Designing a minibinder against a Sphingobium carboxymuconolactone decarboxylase family protein

The surface that the binder covers on this target, a carboxymuconolactone decarboxylase family protein from Sphingobium, is built mostly from helices, with a few loop residues. It mixes methionines, aromatic rings and other nonpolar groups with acidic and basic side chains.

Target sequence: MHTQLNWMDAQPAAAKAMMALEGAVLKGAIEKPLAELVRMRVSQMNGCAFCMDMHSHDMIKAGENPQRIFVLSGWRDSPVFSGRERAALAWAEAMTSLASGHPDAAAHEALDAHFTDAEKVELTLLIVTINGWNRFGVGFGMVHPLRN

Starting binder, 69 residues: DEEERERIEKAIERAREVVEEFAKDNDPDEVVEELADMILDLFREFPGNTGYIFFEFFDILREVLYPRR

In silico complex, binder last:
């Protein structure tokens, strides 16, 4: 019982803007399994339980290997992520934690090796958008459903 | 309660049907705006269920508008 503000009702224009960003992300070429890994990892970093519940549920429903979800926050030490996935995760972490530092040369080189210029921008929009959802979810106390 | 859950589920299914029909003849961007309006109306009707309704919003969006991603 910690719903503090129904932000979508309080200012519908904000909800519509976020939904439009989401629509733009879905039009892009970034494959759905990779996008969900990025959404889940960013949500973990931002501590958005609502978003973590939603994206982990969606990943399982889509056939994702649960092991990959369980070890995602430790992806650097895990062999279950491809080079393309590792490049995206590194970029997502750097772009989420900008106050702690900016992306380094290795992050840029990994992106160059695995993504076209259009895909780099699409990936960045995905990261911006999930960070936005996380901020509303955390800031205004969105609560995930109970699963049982 | 169980009766309210059933009403919510029926309202969500009706929203999905309307969006599916609307999507046949409209731009994806227009469908996103229509879905957003419908979900906001559901939040007002069922204020204690925002998380559940929001969850279903993304299912509708992904399955109806971009099924091949």
């Amino acid at each position: 019982m910690h719903t503090q503000l129904n932000w979508m009702d309080a200012q519908p224009a904000a909800a519509k803007a976020m939904m439009a960003l989401e629509g733009a992300v879905l039009k892009g070429a970034i494959e759905k399994p990779l996008a969900e890994l990025v959404r889940m990892r960013v949500s973990q970093m931002n501590g958005c339980a609502f978003c973590m519940d939603m994206h982990s549920h969606d990943m399982i429903k889509a056939g994702e290997n649960p092991q990959r979800i369980f070890v995602l926050s430790g992806w650097r030490d895990s062999p279950v992520f491809s080079g393309r996935e590792r490049a995206a995760l590194a970029w997502a972490e750097a772009m989420t934690s900008l106050a702690s530092g900016h992306p380094d040369a290795a992050a840029h080189e990994a992106l160059d090796a695995h993504f076209t210029d259009a895909e780099k921008v699409e990936l960045t929009l995905l990261i911006v958008t999930i960070n936005g959802w996380n901020r509303f979810g955390v800031g205004f106390g969105m609560v995930h459903p109970l699963r049982n | 309660d169980e009766e309210e859950r059933e009403r919510i589920e029926k309202a969500i299914e009706r929203a999905r049907e309307v969006v599916e029909e609307f999507a046949k003849d409209n731009d994806p961007d227009e469908v996103v705006e229509e879905l957003a309006d419908m979900i906001l109306d559901l939040f007002r009707e069922f204020p204690g269920n925002t998380g559940y309704i929001f969850f279903e919003f993304f299912d509708i969006l992904r399955e109806v508008l971009y099924p091949r991603r």

Every statement about binding here, like every structure, comes from computation rather than experiment.

The starting binder uses its second and third helices. Helix 2 lays nonpolar side chains against target Met8, Pro12 and Met19, flanked by salt bridges. Helix 3 brings phenylalanines to target Phe50, Met54 and Trp133, then runs past target Leu26. Each design applies one or two swaps, always in the binder, to the incumbent, meaning the best design so far, and is compared with it. Swaps carry forward only when their design becomes the incumbent.

1. The swaps p.Leu40Lys and p.Phe43Tyr, both in helix 2, are together predicted to impair binding. In the incumbent, both binder residues rest on target Met8, and Leu40 also meets target Pro12. The new design cannot be placed reliably, so its contacts are unknown. Adding a charge and a hydroxyl beside nonpolar residues is a plausible cost, but neither swap can be singled out.

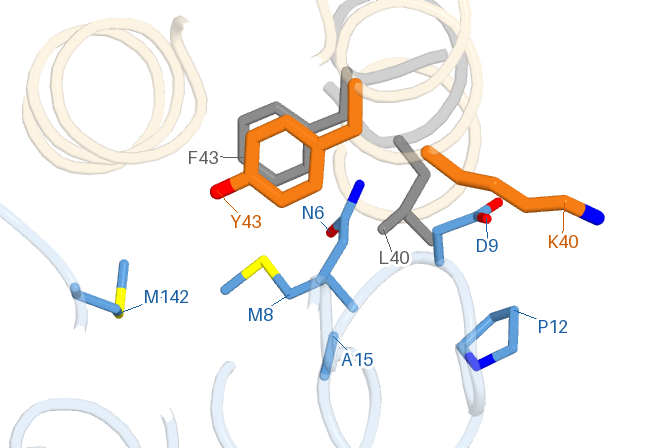
The swaps p.Leu40Lys and p.Phe43Tyr near target Met8 and Pro12, with old side chains in gray, new ones in orange and target residues in blue. Each close-up shows one of several predicted models, with close polar atoms joined by dashes; the discussion ignores those that don't recur across predictions.

2. In helix 3, p.Phe54Trp with p.Arg62Lys leaves predicted binding about the same. The larger ring keeps target Met8, Phe50 and Trp133, trading target Met54 for Met19 and Met142. The lysine preserves the arginine's salt bridges to target Glu36 and Asp58. Both swaps conserve the local chemistry, which may explain the tolerance.

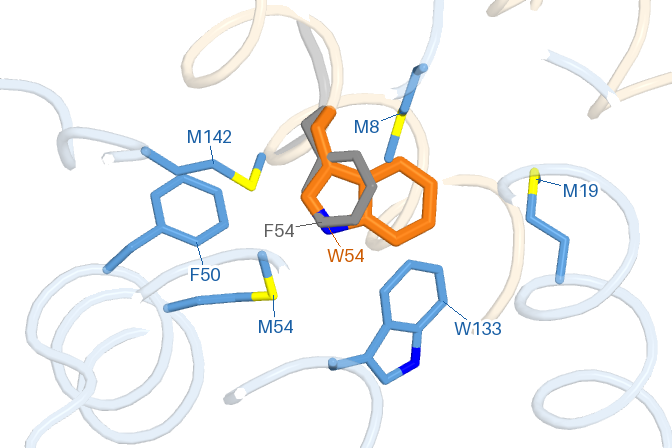
The swap p.Phe54Trp among target Met8, Phe50, Met54 and Trp133.

3. Little change is expected from p.Asp37Asn in helix 2. The aspartate's salt bridge to target Lys16 becomes a hydrogen bond from the neutral amide. A polar partner for that lysine seems to serve about as well here as a charged one.

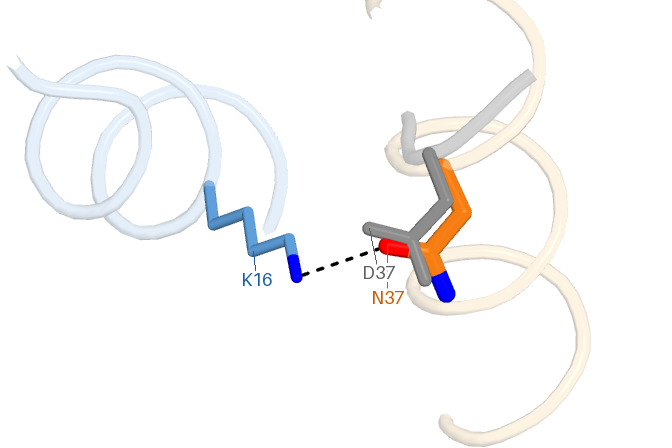
The swap p.Asp37Asn beside target Lys16.

4. Combining p.Arg44Lys in helix 2 with p.Phe58Leu in helix 3 is predicted neither to improve nor to impair binding. In the incumbent, the arginine pairs with target Asp9, and the phenylalanine lies against target Glu22, Met54 and Trp133. The modelled arrangement after the swaps is uncertain, so contacts cannot explain the result.

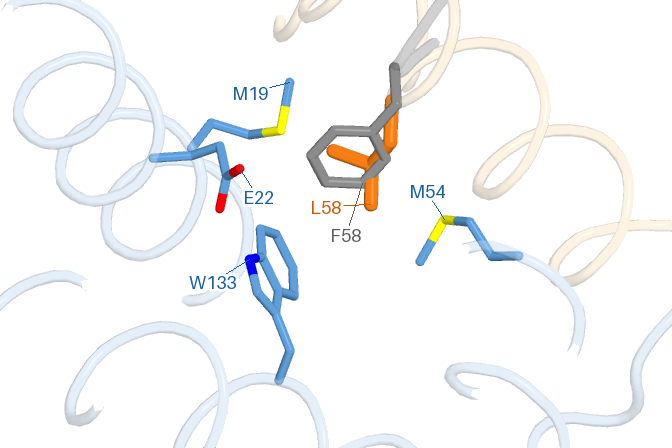
The swap p.Phe58Leu with target Glu22, Met54 and Trp133.

5. Near the end of helix 3, p.Tyr66Phe makes no appreciable difference to predicted binding. The tyrosine sits against target Leu26 and Lys27, and phenylalanine retains its ring without the hydroxyl. The ring may be enough at this stage, though there is no dependable model of the new contacts.

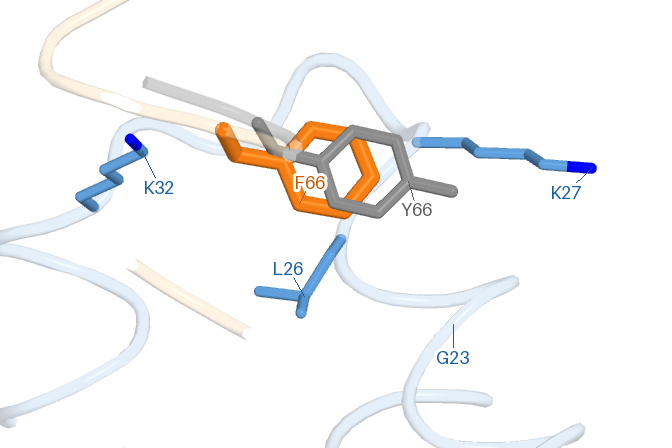
The swap p.Tyr66Phe near target Leu26 and Lys27.

6. The pair p.Phe43Ile in helix 2 and p.Arg62His in helix 3 is predicted to improve binding. Isoleucine maintains the contact with target Met8 using less bulk. Histidine stays on target Leu26, giving up the salt bridges to target Glu36 and Asp58 but also ending a close approach to the like charge of target Arg39. Relief of repulsion or a better fit at Met8 could contribute, and the swaps are not tested apart. This design becomes the incumbent.

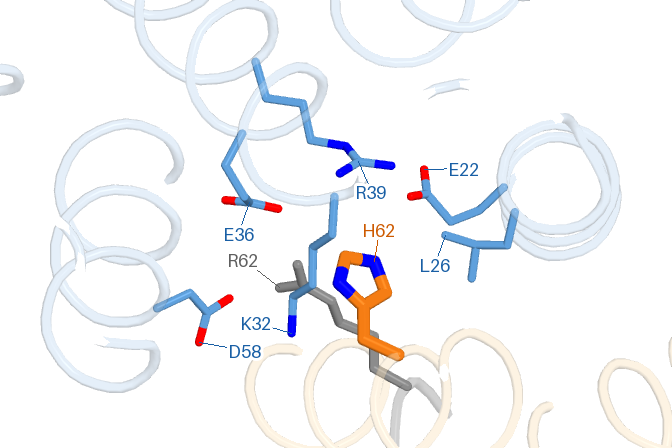
The swap p.Arg62His with target Leu26, Glu36, Arg39 and Asp58.

7. Making p.Ile43Ser in helix 2 along with p.Arg69Leu at the binder's tail is expected to hurt. Serine leaves target Met8 and only grazes target Asn6. The arginine's hydrogen bonds to the target backbone at Gly28, Ala29 and Ile30 give way to leucine contacts with target Leu26 and Lys27. Either loss could matter: serine offers little nonpolar surface, and a leucine side chain cannot donate hydrogen bonds.

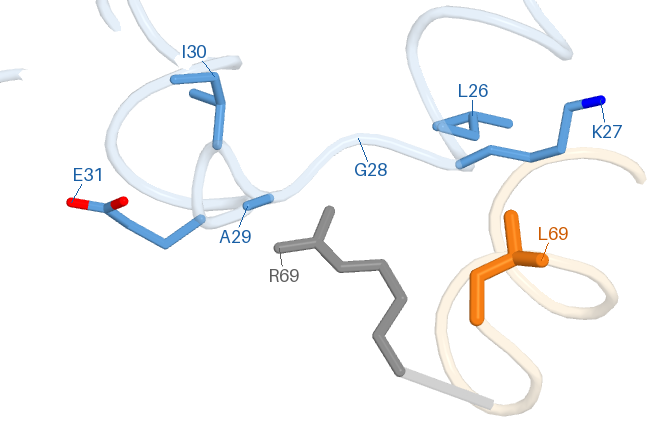
The swap p.Arg69Leu beside the target stretch from Leu26 to Glu31.

8. On its own, p.Ile39Met in helix 2 is expected to help. Isoleucine hardly reaches target Met19, whereas methionine settles against it, probably because its unbranched side chain is longer and more flexible. Neighbours adjust too: binder Val32 regains target Met19, while binder Leu40 shifts from that residue to target Pro12. The swap joins p.Phe43Ile and p.Arg62His in the incumbent.

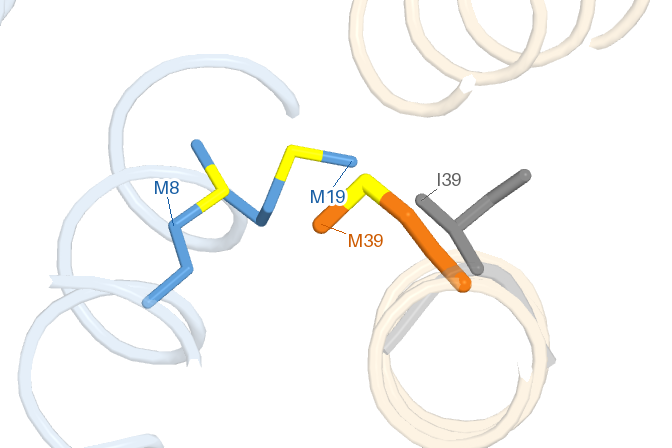
The swap p.Ile39Met with target Met8 and Met19.

9. One position along, p.Leu40Phe is predicted to impair binding severely. Leucine fits against target Met8, Pro12 and Lys16, while phenylalanine exchanges Met8 for target Ala15. Binder Ala36 also loses target Met19. The rigid ring may be too bulky to let helix 2 seat properly, suggesting that nonpolar character alone is insufficient here.

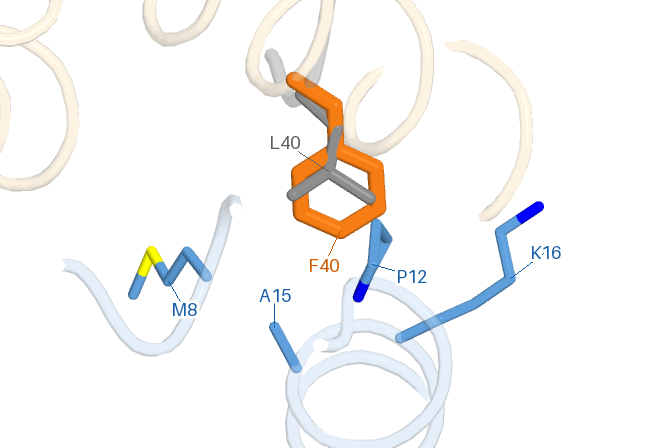
The swap p.Leu40Phe among target Met8, Pro12, Ala15 and Lys16.

10. Tested alone, p.Arg44Lys in helix 2 leaves expected binding essentially unchanged. The salt bridge to target Asp9 fades to a marginal contact with the shorter lysine. That bridge appears to contribute little, as is common when water competes for charged groups.

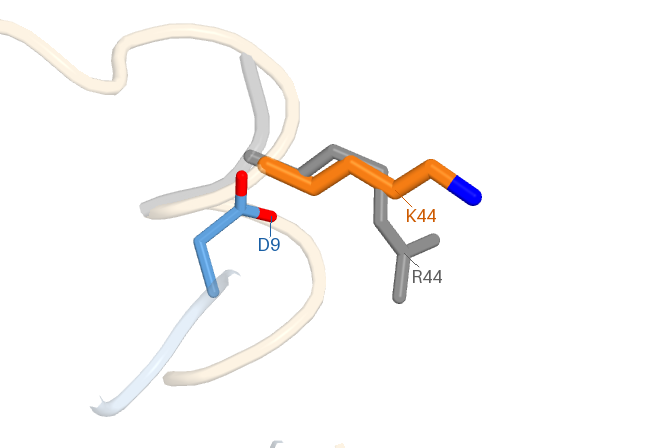
The swap p.Arg44Lys beside target Asp9.

11. Together, p.Leu40Gln in helix 2 and p.Leu65Ile in helix 3 are predicted to impair binding. Glutamine keeps target Pro12 and hydrogen bonds to the backbone of target Met8, but loses leucine's packing against Met8 and target Lys16. Binder position 65 touches target Leu26 either way. The lost packing at position 40 is the likelier cause, although the pairing leaves this open.

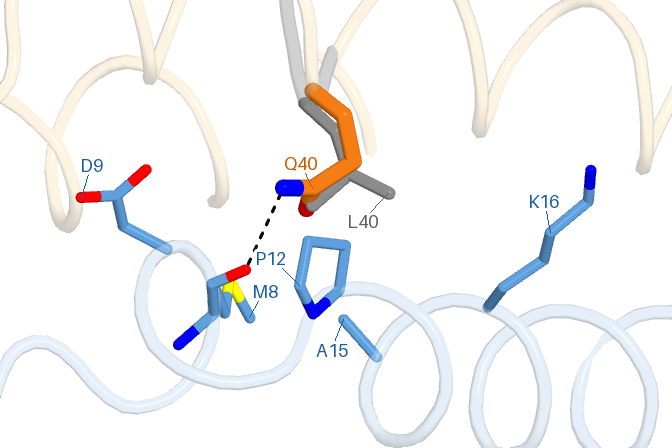
The swap p.Leu40Gln near target Met8, Pro12 and Lys16.

12. The swaps p.Ile43Leu in helix 2 and p.Phe54Glu in helix 3 are expected to hurt greatly. Leucine still meets target Met8. Glutamate retains target Met8 and Met142 but loses target Phe50, Met54 and Trp133. Replacing a ring with a carboxylate in this nonpolar cluster probably accounts for most of the damage, a reading consistent with the tolerance for tryptophan in design 2.

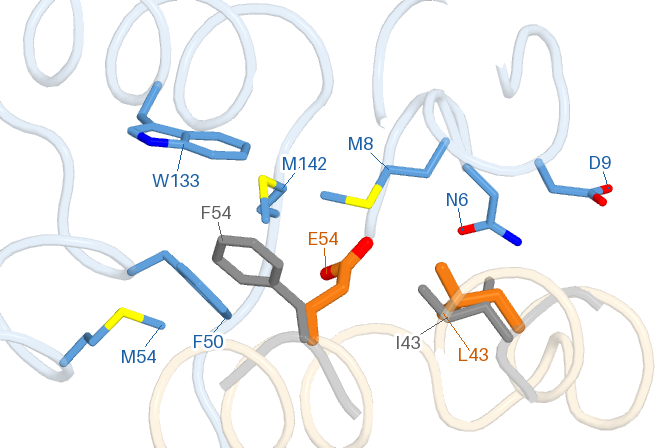
The swaps p.Phe54Glu and p.Ile43Leu with target Met8, Phe50, Met54 and Trp133.

13. Pairing p.Leu35Phe in helix 2 with p.Tyr66Trp in helix 3 is predicted to impair binding. The leucine only brushes target Met19, and phenylalanine finds no lasting contact. Tryptophan keeps target Leu26 and Lys32 and adds target Ala35, but replaces this incumbent's hydrogen bond to target Arg39 with packing. Binder Leu61 and Leu65 lose target Glu22 and Leu26, respectively, so added bulk at either site may disturb the fit.

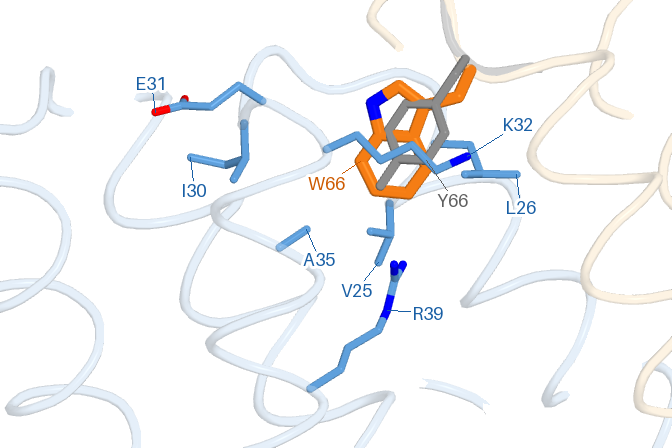
The swap p.Tyr66Trp among target Leu26, Lys32, Ala35 and Arg39.

14. With p.Arg44Lys in helix 2 and p.Phe55Tyr in helix 3, predicted binding holds roughly level. Lysine again scarcely reaches target Asp9. Tyrosine keeps target Met54, exchanging packing against target His57 and Arg147 for hydrogen bonds to target Asp58 and Arg147. The new bonds may simply offset the lost packing.

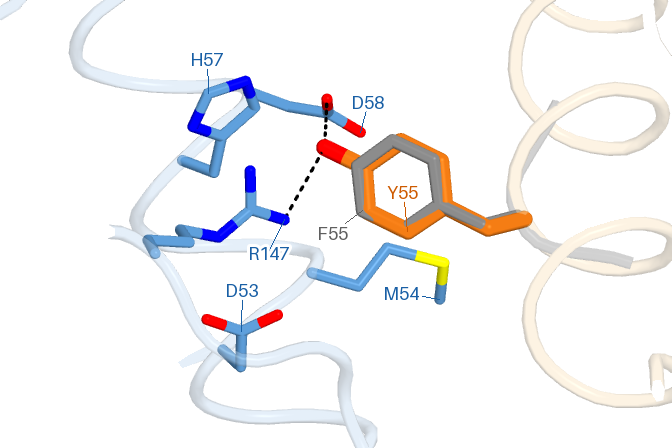
The swap p.Phe55Tyr near target Met54, His57, Asp58 and Arg147.

15. The combination of p.Leu40Phe in helix 2 and p.Pro67Val in helix 3 is expected to hurt badly. Phenylalanine again loses target Met8 and picks up target Ala15, while neither residue at binder position 67 engages the target consistently. Design 9 suggests that the phenylalanine is enough to explain the drop.

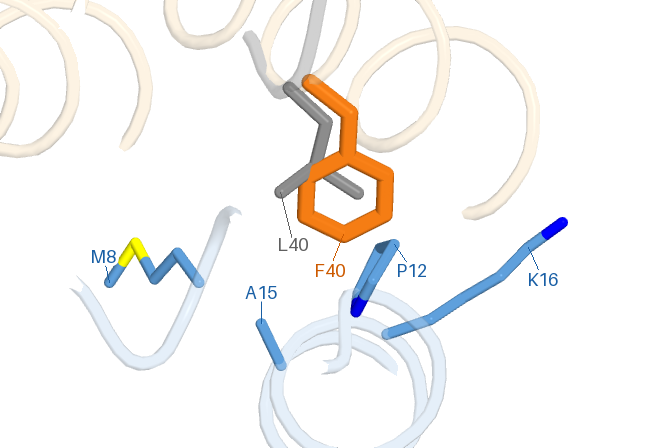
The swap p.Leu40Phe with target Met8, Pro12, Ala15 and Lys16.

16. Introducing p.Val32Thr in helix 2 and p.Pro67Ala in helix 3 is predicted to improve binding. Threonine rests on target Met19 as the similarly shaped valine does, and alanine, like proline, has no stable target contact. Binder Arg69 regains hydrogen bonds to the backbone of target Gly28 and Ala29. Removing proline may let the helix end position the tail better, but the swapped residues' own contacts do not explain the gain, and neither swap is isolated. Both enter the incumbent.

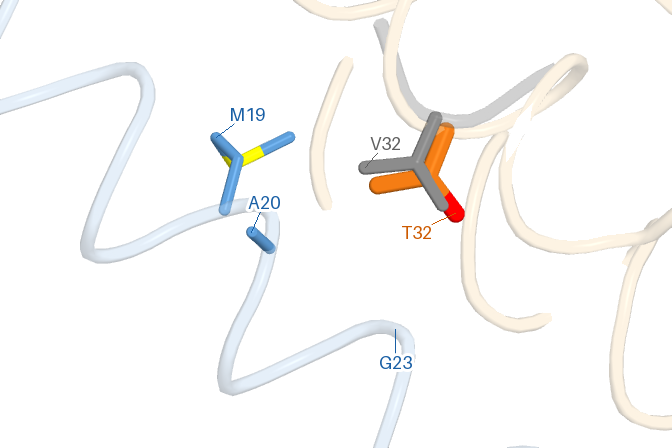
The swap p.Val32Thr beside target Met19, Ala20 and Gly23.

17. Within helix 2, p.Glu33Leu plus p.Leu35Phe is expected to hurt. The glutamate's salt bridge to target Lys16 becomes a nonpolar contact, and the phenylalanine again finds no steady partner. Binder Leu40 loses target Lys16, and binder Leu61 loses target Glu22. The missing charge pair may matter, but p.Leu35Phe is also suspect, since design 13 shares both that swap and the Glu22 loss.

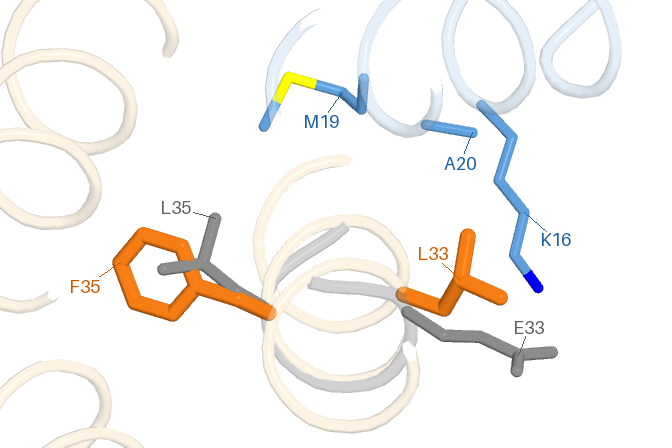
The swaps p.Glu33Leu and p.Leu35Phe near target Lys16, Met19 and Ala20.

The best design overall is design 16, which carries p.Val32Thr, p.Ile39Met, p.Phe43Ile, p.Arg62His and p.Pro67Ala. It is predicted to bind far better than the starting binder, and its interface is modelled with confidence.

Final sequence: DEEERERIEKAIERAREVVEEFAKDNDPDEVTEELADMMLDLIREFPGNTGYIFFEFFDILHEVLYARR

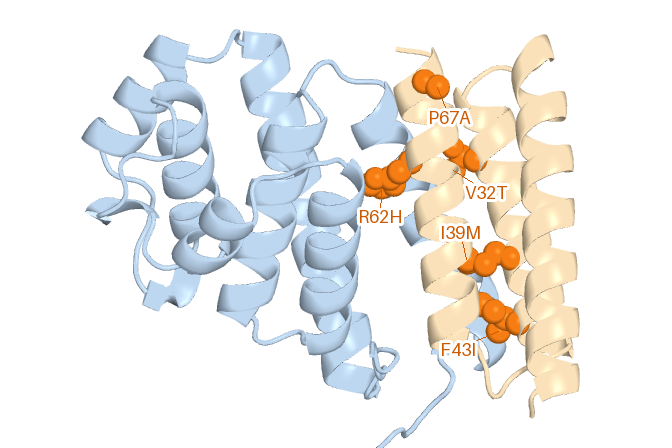
The whole final complex, with the target in pale blue, the binder in pale orange and side chains that differ from the start as orange spheres.

On binder helix 2, the predictions favor well-fitted nonpolar side chains along target Met8, Pro12 and Met19: methionine at 39, leucine at 40 and isoleucine at 43. Of all the retained swaps, only the methionine has a predicted benefit shown in isolation. Binder Asp29 pairs with target Lys27, and binder Glu33 and Asp37 with target Lys16, although a neutral amide also serves at 37.

On helix 3, they favor an aromatic ring at binder position 54 against target Phe50 and Trp133, with binder Phe55 and Phe58 covering target Met54. Binder Leu61, His62, Leu65 and Tyr66 surround target Leu26. In the final model, the histidine also hydrogen bonds to target Glu22 and the tyrosine to target Arg39. Beyond them, the favored ending has alanine at 67 and an arginine at 69 that donates hydrogen bonds to the target's loop backbone.

The predictions argue most strongly against phenylalanine at binder position 40 and, from a paired swap, glutamate at 54. With less certainty, they disfavor polar replacements at 40 and 43, extra bulk at 35 and 66, and leucine in place of the charged residues at 33 and 69.